Side-chain replacements in an antibody Fv against a Rieske domain protein

The target was a Rieske domain-containing protein from Sphingomonadaceae, possibly a single domain of the full protein.

Target sequence: MKRYFPALPVSAFEGDCLRGVEVAGRQILIARVCGEFFGASNICPHAGSPLSMGRLAGTIVQCSLHGIRFRLSDGKVVGAAACGALPVYRTRVKDGIVEVEIPDSVLKKP

Starting Fv: VH: QVQLKESGPGLVAPSQSLSITCTVSGFSLSKAIGNWVRQPPEKGLEWLGMINIFGEAIYNSALKSRLSITKDNSKSQVFLKMNSLQTDDTARYYCAMSLEPDRFDYWGQGTLVTVSA VL: NIMMTQSPSSLAVSAGEKVTMSCKSSQSLYDEDYEENFLAWYQQKPGQSPKLLIYWASNRYSGVPDRFTGSGSGTDFTLTINSVQTEDLAVYYCHQSLNGRTFGGGTKLEIK

Modelled complex:
């Protein structure tokens, strides 16, 4: 059973940055932070704005629309905003490719 | 029906460069990893390198300084270039395609390259 | 670099006999994220290209007869041919794909 999907080449990341990509029909955020990669939904849980258009500070991503901040290590909201946690996904690098693990439960959602 | 066909020079003089083309039919090269493997006469298989689905190459570290792998998805072709050939580079050169990273699903027939003065 | 060692280098058996051959890696091939060993077996008959037999240490590739069985994990792997047929005359290679790609030296199977 395939557990990891190719998302982006490592070379797509110059320094610490955010990239949005469609993987297996889902909108995925990949962040590079100090040489480490983090994966999450690219859909902000609050209003659906793409997080790849937001700001990255350390492992915190800030949504461009309402400024809600999420920690990429666990998806938790930083601060007192009333919204759900950001879904996060494990990543790895294989053969120069950032791969992301997308659970079957997420792939089956409409 | 999947087919991979290698086309190369046959005979190469020492110190010259080798260029081999692998032409792929029967599936989309854009979704596969392209690999090059060689086999000297009466000897085993040696992996040379690969080009991933994003067009980035990874090489056998022992040969990296002499190798270049590229591809053209629109022509369904993968290319191997190897510099500074010597007689011990005489081998049958195969292209092989991986649909998943853990295996070589499809192999060409290979092309013999002889390095001789 | 991961080194792959196969043994024996060659063997000869009669048709119908059971054959076992070994492949050892210099480091574990088990990937905790995939929960699989990145070990494959290939068959190369005389004058032919290699052909995939086994992937992830124990999974038979499509079209491979069930007399071929892969087993093992970590650093020690085995290919078994339960009842050898005359068409099984070949060199068998193991191959790791965990980090880079490395073939073993091969085991040549001959039929008496």
């Amino acid at each position: 059973m395939k557990r990891y999907f190719p998302a982006l080449p490592v070379s797509a990341f110059e320094g610490d940055c955010l990239r949005g990509v469609e993987v297996a029909g889902r909108q995925i955020l990949i962040a590079r932070v100090c040489g480490e990669f983090f994966g999450a939904s690219n859909i902000c849980p609050h209003a659906g704005s793409p997080l790849s258009m937001g700001r990255l500070a350390g492992t915190i991503v800030q949504c461009s629309l309402h400024g809600i901040r999420f920690r990429l290590s666990d998806g938790k909201v930083v601060g007192a905003a009333a919204c759900g946690a950001l879904p996060v996904y494990r990543t790895r690098v294989k053969d120069g490719i950032v791969e992301v693990e997308i659970p079957d439960s997420v792939l089956k959602k409409p | 029906q999947v087919q991979l066909k290698e086309s190369g020079p046959g005979l190469v003089a020492p110190s010259q460069s080798l260029s081999i083309t692998c032409t792929v039919s029967g599936f989309s090269l854009s979704k596969a990893i392209g690999n090059w493997v060689r086999q000297p006469p009466e000897k085993g298989l040696e992996w040379l390198g690969m080009i991933n689905i994003f067009g980035e190459a990874i090489y056998n570290s022992a040969l990296k300084s002499r190798l270049s792998i590229t591809k053209d998805n629109s022509k369904s072709q993968v290319f191997l270039k190897m510099n500074s050939l010597q007689t011990d580079d005489t081998a049958r050169y195969y292209c092989a395609m991986s649909l998943e990273p853990d295996r070589f699903d499809y192999w060409g027939q290979g092309t013999l390259v002889t390095v001789s003065a | 670099n991961i080194m792959m060692t196969q043994s024996p280098s060659s063997l000869a058996v009669s048709a119908g006999e059971k054959v076992t051959m070994s492949c050892k890696s210099s480091q574990s091939l088990y990937d905790e994220d995939y929960e699989e060993n990145f070990l494959a077996w290939y068959q190369q008959k005389p004058g032919q290209s290699p052909k995939l037999l086994i992937y992830w240490a124990s999974n038979r590739y499509s079209g491979v007869p069930d007399r071929f069985t892969g087993s093992g994990s970590g650093t020690d792997f085995t290919l078994t041919i339960n009842s050898v047929q005359t068409e099984d005359l070949a060199v068998y290679y193991c191959h790791q794909s965990l980090n880079g790609r490395t073939f073993g030296g091969g085991t040549k199977l001959e039929i008496k």

The site comprised strand residues Tyr4, Pro6 to Pro9, Arg92, Lys94, Ile97 and Glu99, helical Ser11, and loop residues Asp95 and Gly96. Antibody residues are prefixed H: (heavy) or L: (light), target residues have no prefix, and numbering runs sequentially along each chain. All structures and binding effects were computed, not measured. Each candidate was built from, and compared with, the best design so far, called the incumbent.

1. H:Asn52Val, L:Tyr34Trp and L:Ser97Tyr together were flagged for a large predicted affinity loss. H:Asn52 had hydrogen-bonded to the Asp95 backbone and touched Ile97, L:Tyr34 had rested against Tyr4 and Arg92, and the L:Ser97 backbone had hydrogen-bonded to Lys94. Valine offers no side-chain hydrogen bond and the other replacements add bulk, but no reliable pose emerged to show which mattered.

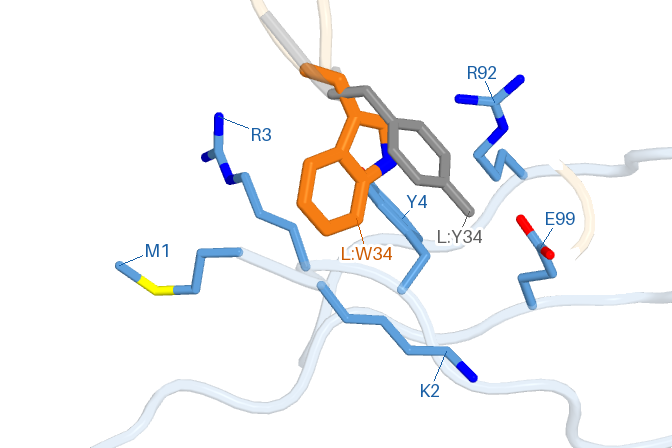
L:Tyr34Trp near Tyr4, Arg92 and Glu99, overlaid on the incumbent's pose, with the old side chain gray, the new one orange and target residues blue. Each close-up shows one of several predicted models, with close polar atoms joined by dashes; the text goes by what most predictions agree on, which may be fewer bonds.

2. Taken together, H:Phe54Glu, H:Glu56Gln and H:Pro101Ala appeared to disfavor modelled binding strongly. H:Phe54 had covered Ala7, Leu8, Pro9 and Ile97, H:Glu56 had hydrogen-bonded to Ser11, and H:Pro101 had touched Lys94. A carboxylate on that nonpolar patch was a plausible liability, though the complex was too uncertain to single it out.

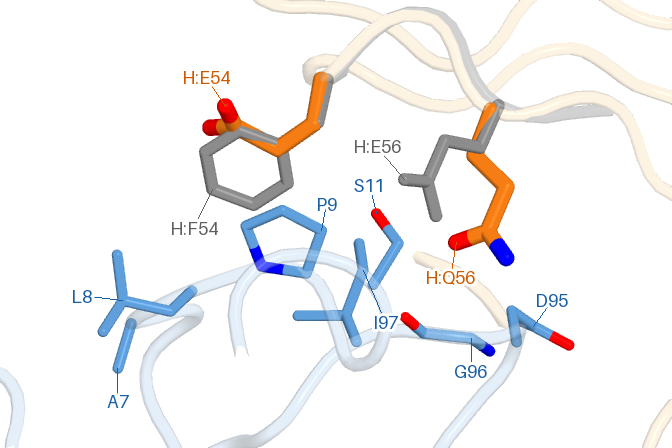
H:Phe54Glu and H:Glu56Gln near Leu8, Pro9, Ser11 and Ile97, overlaid on the incumbent's pose.

3. Following H:Ile33Lys, H:Glu56Thr and H:Glu100Asp, the complex showed improved predicted binding. In CDR-H1, H:Ile33 had made no lasting contact, whereas lysine formed a salt bridge with Asp95. H:Thr56 gave up the Ser11 hydrogen bond and only grazed Pro9 and Ser11, and position H:100 stayed off the target. Elsewhere, L:Asp33 gained a hydrogen bond to Tyr4 and the L:Leu98 backbone lost one to Lys94. The new charge pair was a likely, but unisolated, contributor. All three replacements were carried forward.

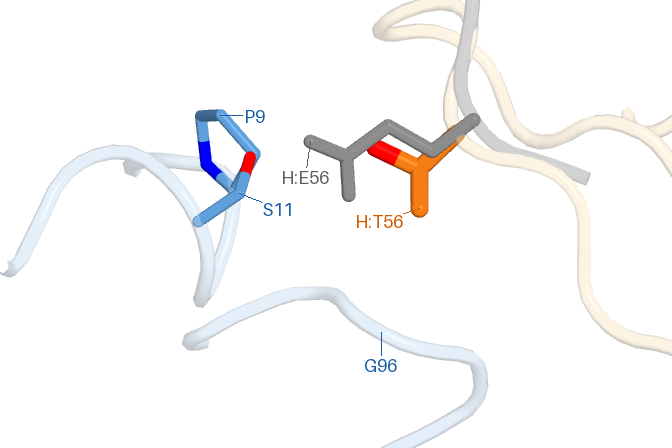
H:Glu56Thr beside Pro9, Ser11 and Gly96.

4. Given H:Arg103Lys, the candidate was expected to surpass the incumbent in binding. Neither side chain at this CDR-H3 position held a contact with the target, and both are positive, so the contacts left the gain unexplained. The replacement was kept.

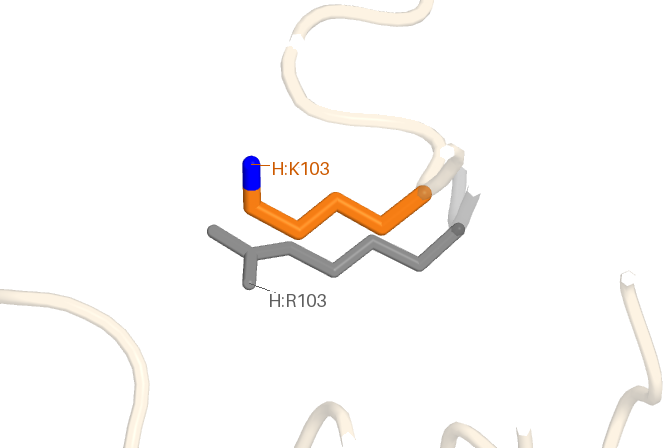
H:Arg103Lys, with no target residue close enough to draw.

5. H:Asp102Gln raised a flag for a predicted loss of affinity. In the incumbent, this CDR-H3 aspartate formed a salt bridge with Lys94 while lying near the like-charged Asp95. Neutral glutamine engaged neither. Although the L:Leu98 backbone bond returned and H:Lys33 no longer lay close to Lys94, the lost attraction apparently outweighed the relieved repulsions.

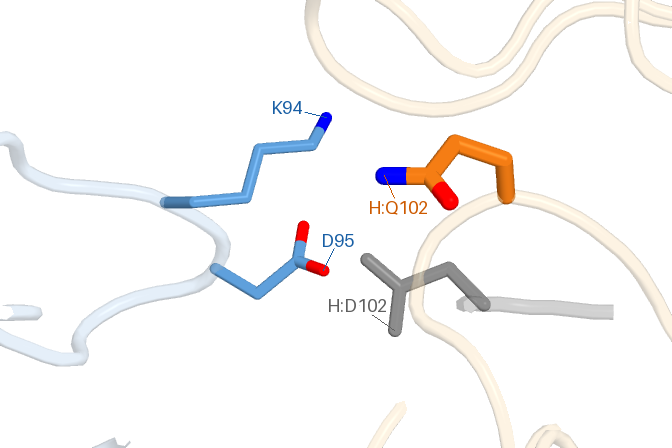
H:Asp102Gln beside Lys94 and Asp95.

6. On its own, H:Asp105Glu appeared to disfavor binding in the model. It lengthened an acidic CDR-H3 side chain that had no steady target contact before or after. An effect on loop shape was conceivable, but the contacts gave no explanation.

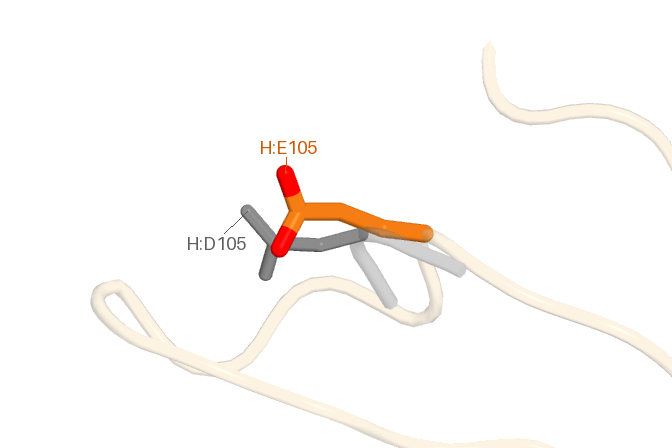
H:Asp105Glu, with no target residue within drawing range.

7. After H:Lys33Tyr, H:Lys103Ser and L:Glu36Val, computed binding was impaired. The tyrosine leaned against Ile97 in place of lysine's salt bridge to Asp95, and the other two positions remained off the target. H:Asp102 also lost its bridge to Lys94, while the L:Leu98 backbone bond returned. Nonpolar contact seemed a poor trade for charge pairing, although the replacements were not separated.

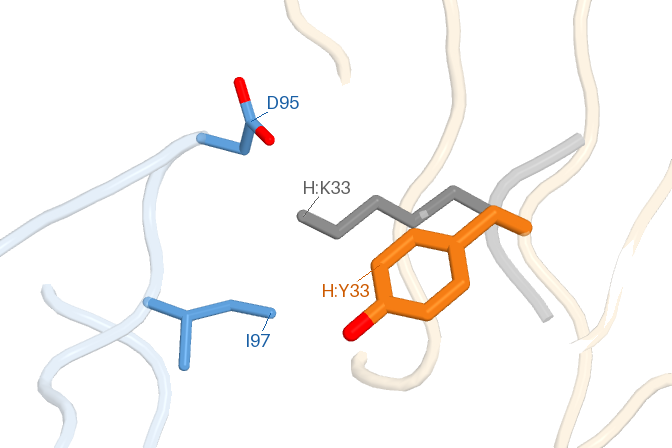
H:Lys33Tyr beside Asp95 and Ile97.

8. With L:Tyr34His, L:Glu36Asp and L:Leu98Val, the candidate was expected roughly to equal the incumbent in binding. Histidine kept tyrosine's contact with Arg92 and added a hydrogen bond to it, but no longer reached Tyr4, and L:Asp33 lost its salt bridge to Arg92. L:Asp36 stayed off the target, and L:Val98 merely brushed Lys94, as leucine had. Gains and losses may have cancelled, and the incumbent stayed.

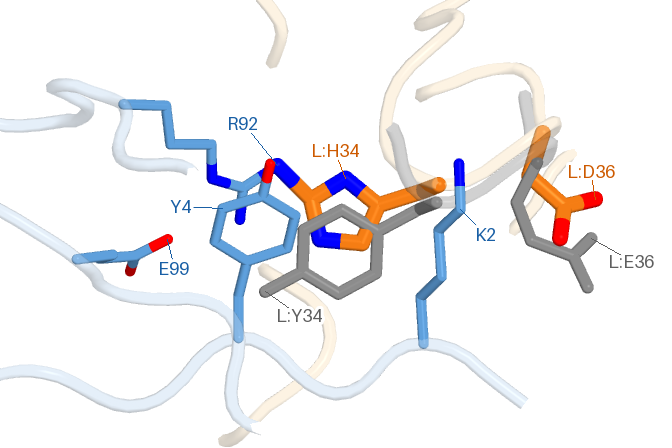
L:Tyr34His and L:Glu36Asp near Tyr4, Arg92 and Glu99.

9. The set H:Lys33Leu, L:Glu36Ile and L:Leu98Tyr was flagged for a large drop in predicted affinity. Leucine could not reproduce the salt bridge from H:Lys33 to Asp95, while the replaced light-chain residues had made little or no contact. With no dependable pose, the cause remained unclear.

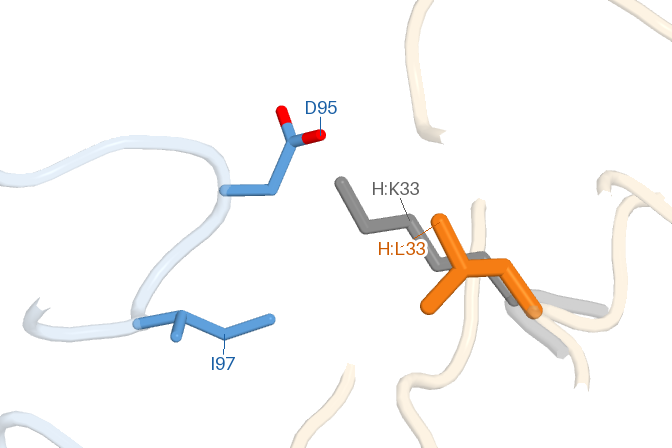
H:Lys33Leu near Asp95 and Ile97, overlaid on the incumbent's pose.

10. Taken alone, H:Thr56Leu appeared unfavorable for modelled binding. Threonine had grazed Pro9 and Ser11, and leucine instead grazed Val10 and Gly96. This edge of CDR-H2 perhaps offered too little burial to repay a larger hydrophobic side chain.

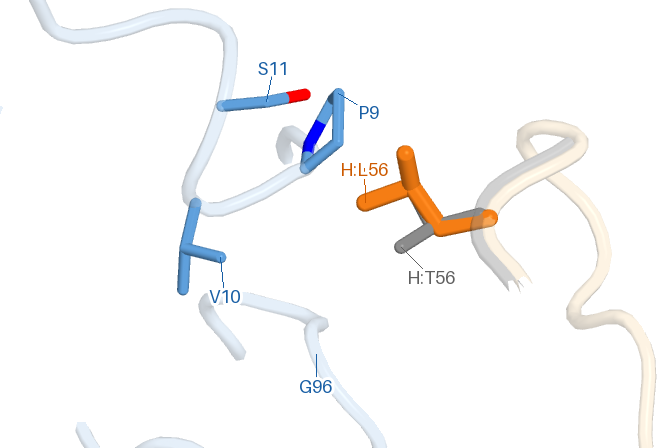
H:Thr56Leu among Pro9, Val10, Ser11 and Gly96.

11. Following L:Gly100Lys, the complex showed stronger predicted binding. This CDR-L3 position made no lasting target contact with either residue. Replacing glycine can restrict a loop's motion, and lysine adds charge, but the contacts did not account for the result. The candidate became the incumbent.

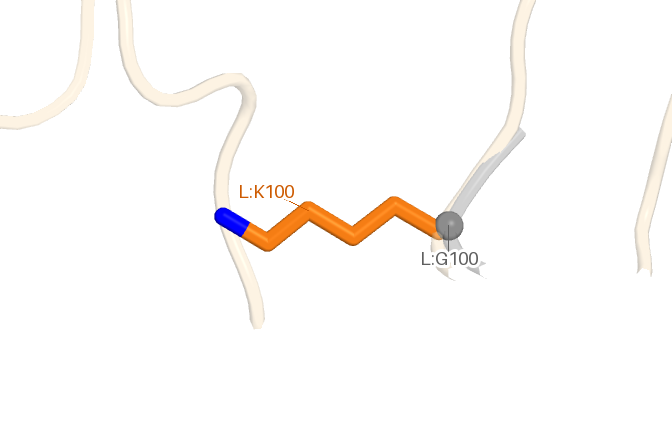
L:Gly100Lys, with no target residue near enough to show.

12. Given H:Phe54Met, L:Asp31His and L:Asp33Leu, the candidate was expected to fall far short of the incumbent in binding. H:Phe54 had spanned Pro6 to Pro9 and Ile97, both CDR-L1 aspartates had formed salt bridges with Arg92, and L:Asp33 had touched Tyr4. Losing the ring and both charges at once probably undermined separate anchors, and no credible pose was found.

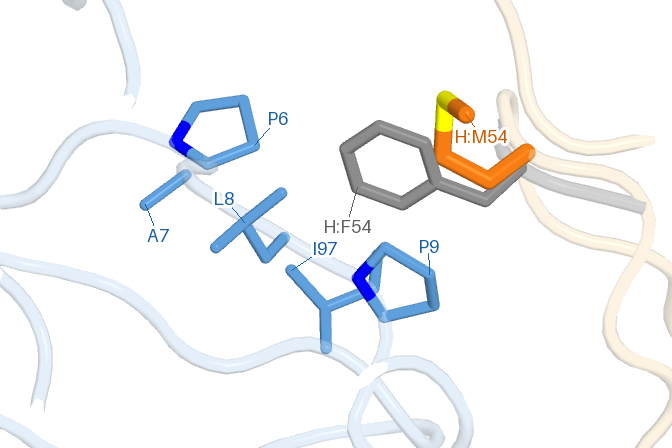
H:Phe54Met near Pro6 to Pro9 and Ile97, overlaid on the incumbent's pose.

13. L:Asp31Tyr drew a flag for a large predicted affinity loss. The aspartate's salt bridge with Arg92 gave way to a glancing contact with Val93, the pose shifted, and L:Asp33 lost its own bridge to Arg92. L:Asp31 therefore seemed to help hold the whole acidic loop against the arginine.

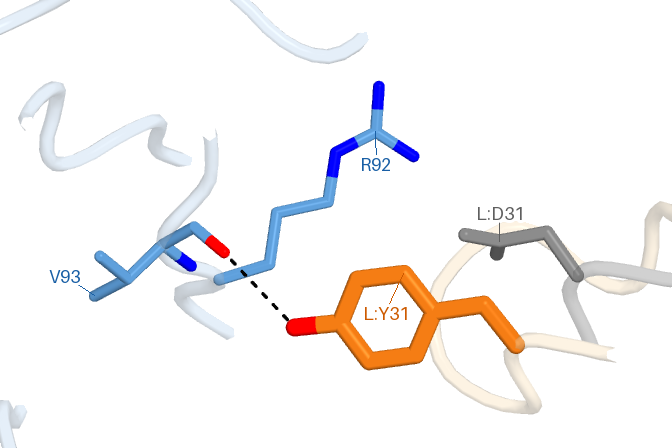
L:Asp31Tyr beside Arg92 and Val93.

14. As a group, H:Lys33Arg, H:Ile58Thr and L:Tyr34Trp appeared to disfavor computed binding heavily. Arginine preserved the Asp95 salt bridge, but threonine lost isoleucine's contact with Asp95, and tryptophan touched Arg92 without Tyr4. The bridges from H:Asp102 to Lys94 and from L:Asp31 to Arg92 also disappeared, while H:Pro101 and the L:Leu98 backbone regained Lys94. A positive charge at H:33 was evidently not enough in this combination.

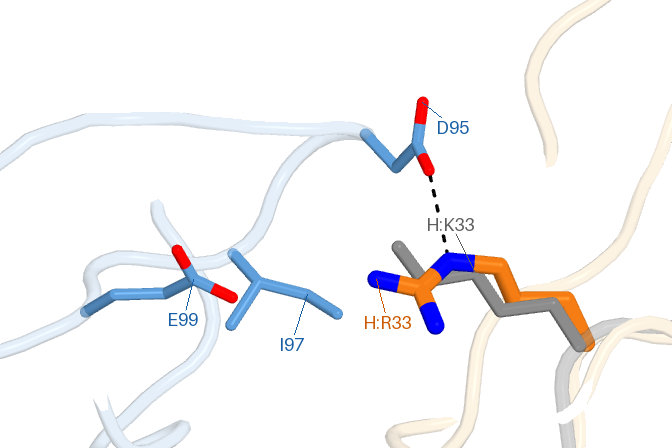
H:Lys33Arg near Asp95, Ile97 and Glu99.

15. After L:Asp31Met, predicted binding was severely impaired. Methionine removed the charge that had paired with Arg92, and no trustworthy pose remained. Since a flexible chain fared poorly, like the aromatic ring before it, the missing carboxylate was the likeliest common cause.

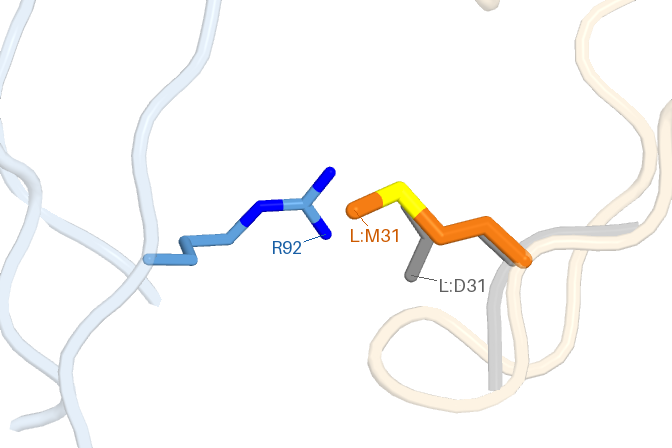
L:Asp31Met near Arg92, overlaid on the incumbent's pose.

16. With H:Phe54His, the candidate was expected to bind far less well than the incumbent. Histidine still met Leu8, Pro9 and Ile97, but lost phenylalanine's contacts with Pro6 and Ala7. The smaller, more polar ring probably covered this hydrophobic patch too poorly, a reading also consistent with the glutamate and methionine candidates.

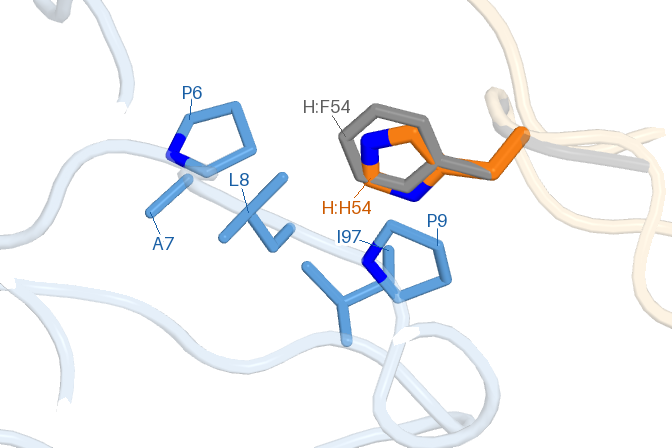
H:Phe54His against Pro6 to Pro9 and Ile97.

17. H:Lys33Leu, H:Ala57Thr and L:Leu98Tyr were jointly flagged for lower predicted affinity. Leucine only skimmed Asp95 and Ile97 where lysine had formed a salt bridge, position H:57 stayed off the target, and H:Asp102 lost its bridge to Lys94. The L:Tyr98 backbone hydrogen-bonded to Lys94, H:Pro101 touched it, and L:Tyr34 bonded to Glu99, but these gains apparently did not make up for the lost charge pairs.

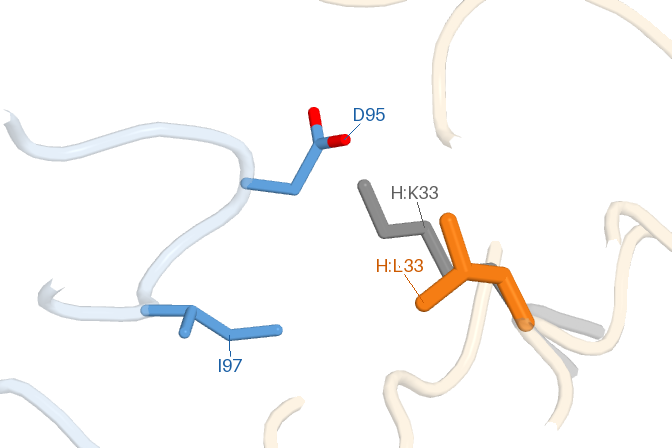
H:Lys33Leu beside Asp95 and Ile97.

18. By itself, L:Tyr34Phe appeared to weaken modelled binding. Both rings lay against Tyr4 and Arg92, so the contacts did not explain the loss. Only the hydroxyl had gone, which, with the tolerated histidine candidate, hinted that a polar group was useful here. Tryptophan, polar but bulkier, was never tried alone.

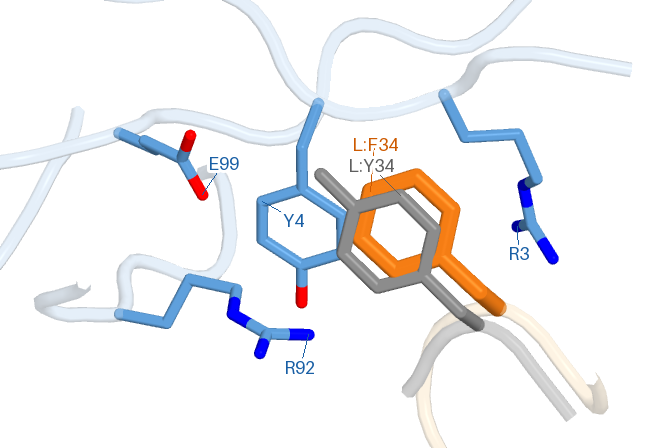
L:Tyr34Phe near Tyr4, Arg92 and Glu99.

The best design overall was candidate 11, which carried H:Ile33Lys, H:Glu56Thr, H:Glu100Asp, H:Arg103Lys and L:Gly100Lys. It was predicted to bind far better than the starting Fv, with a confidently modelled interface.

Final Fv: VH: QVQLKESGPGLVAPSQSLSITCTVSGFSLSKAKGNWVRQPPEKGLEWLGMINIFGTAIYNSALKSRLSITKDNSKSQVFLKMNSLQTDDTARYYCAMSLDPDKFDYWGQGTLVTVSA VL: NIMMTQSPSSLAVSAGEKVTMSCKSSQSLYDEDYEENFLAWYQQKPGQSPKLLIYWASNRYSGVPDRFTGSGSGTDFTLTINSVQTEDLAVYYCHQSLNKRTFGGGTKLEIK

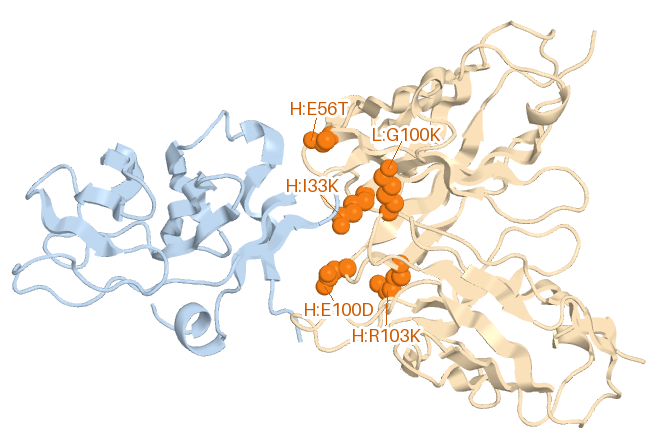
The final complex, with the target pale blue, the Fv pale orange and side chains that differ from the start as orange spheres.

The predictions favored a binder that covered the target's nonpolar patch and paired with its charges. Pro6 to Pro9 and Ile97 called for a hydrophobic aromatic ring, H:Phe54, with H:Ile53 and H:Asn52 alongside. Arg92 called for carboxylates, most clearly L:Asp31, supported by L:Asp33 and by L:Tyr34 lying against Tyr4. Lys94 was met by the acidic H:Asp102, the L:Phe38 ring and the L:Ser97 backbone. Asp95 was paired with the basic H:Lys33 and L:Arg101, flanked by H:Met50 and H:Ile58, and hydrogen-bonded through its backbone to H:Asn52. Like-charge neighbors around Lys94 and Asp95 appeared tolerable as the price of these bridges.

The predictions argued against neutralizing L:Asp31 or H:Asp102, putting a polar residue at H:54, placing leucine at H:56 or removing the L:Tyr34 hydroxyl. Uncharged replacements of H:Lys33 also fared worse, though only combinations were tried. Away from the contacts, lysine at H:103 and L:100 and aspartate at H:105 were favored, for reasons the interface did not reveal.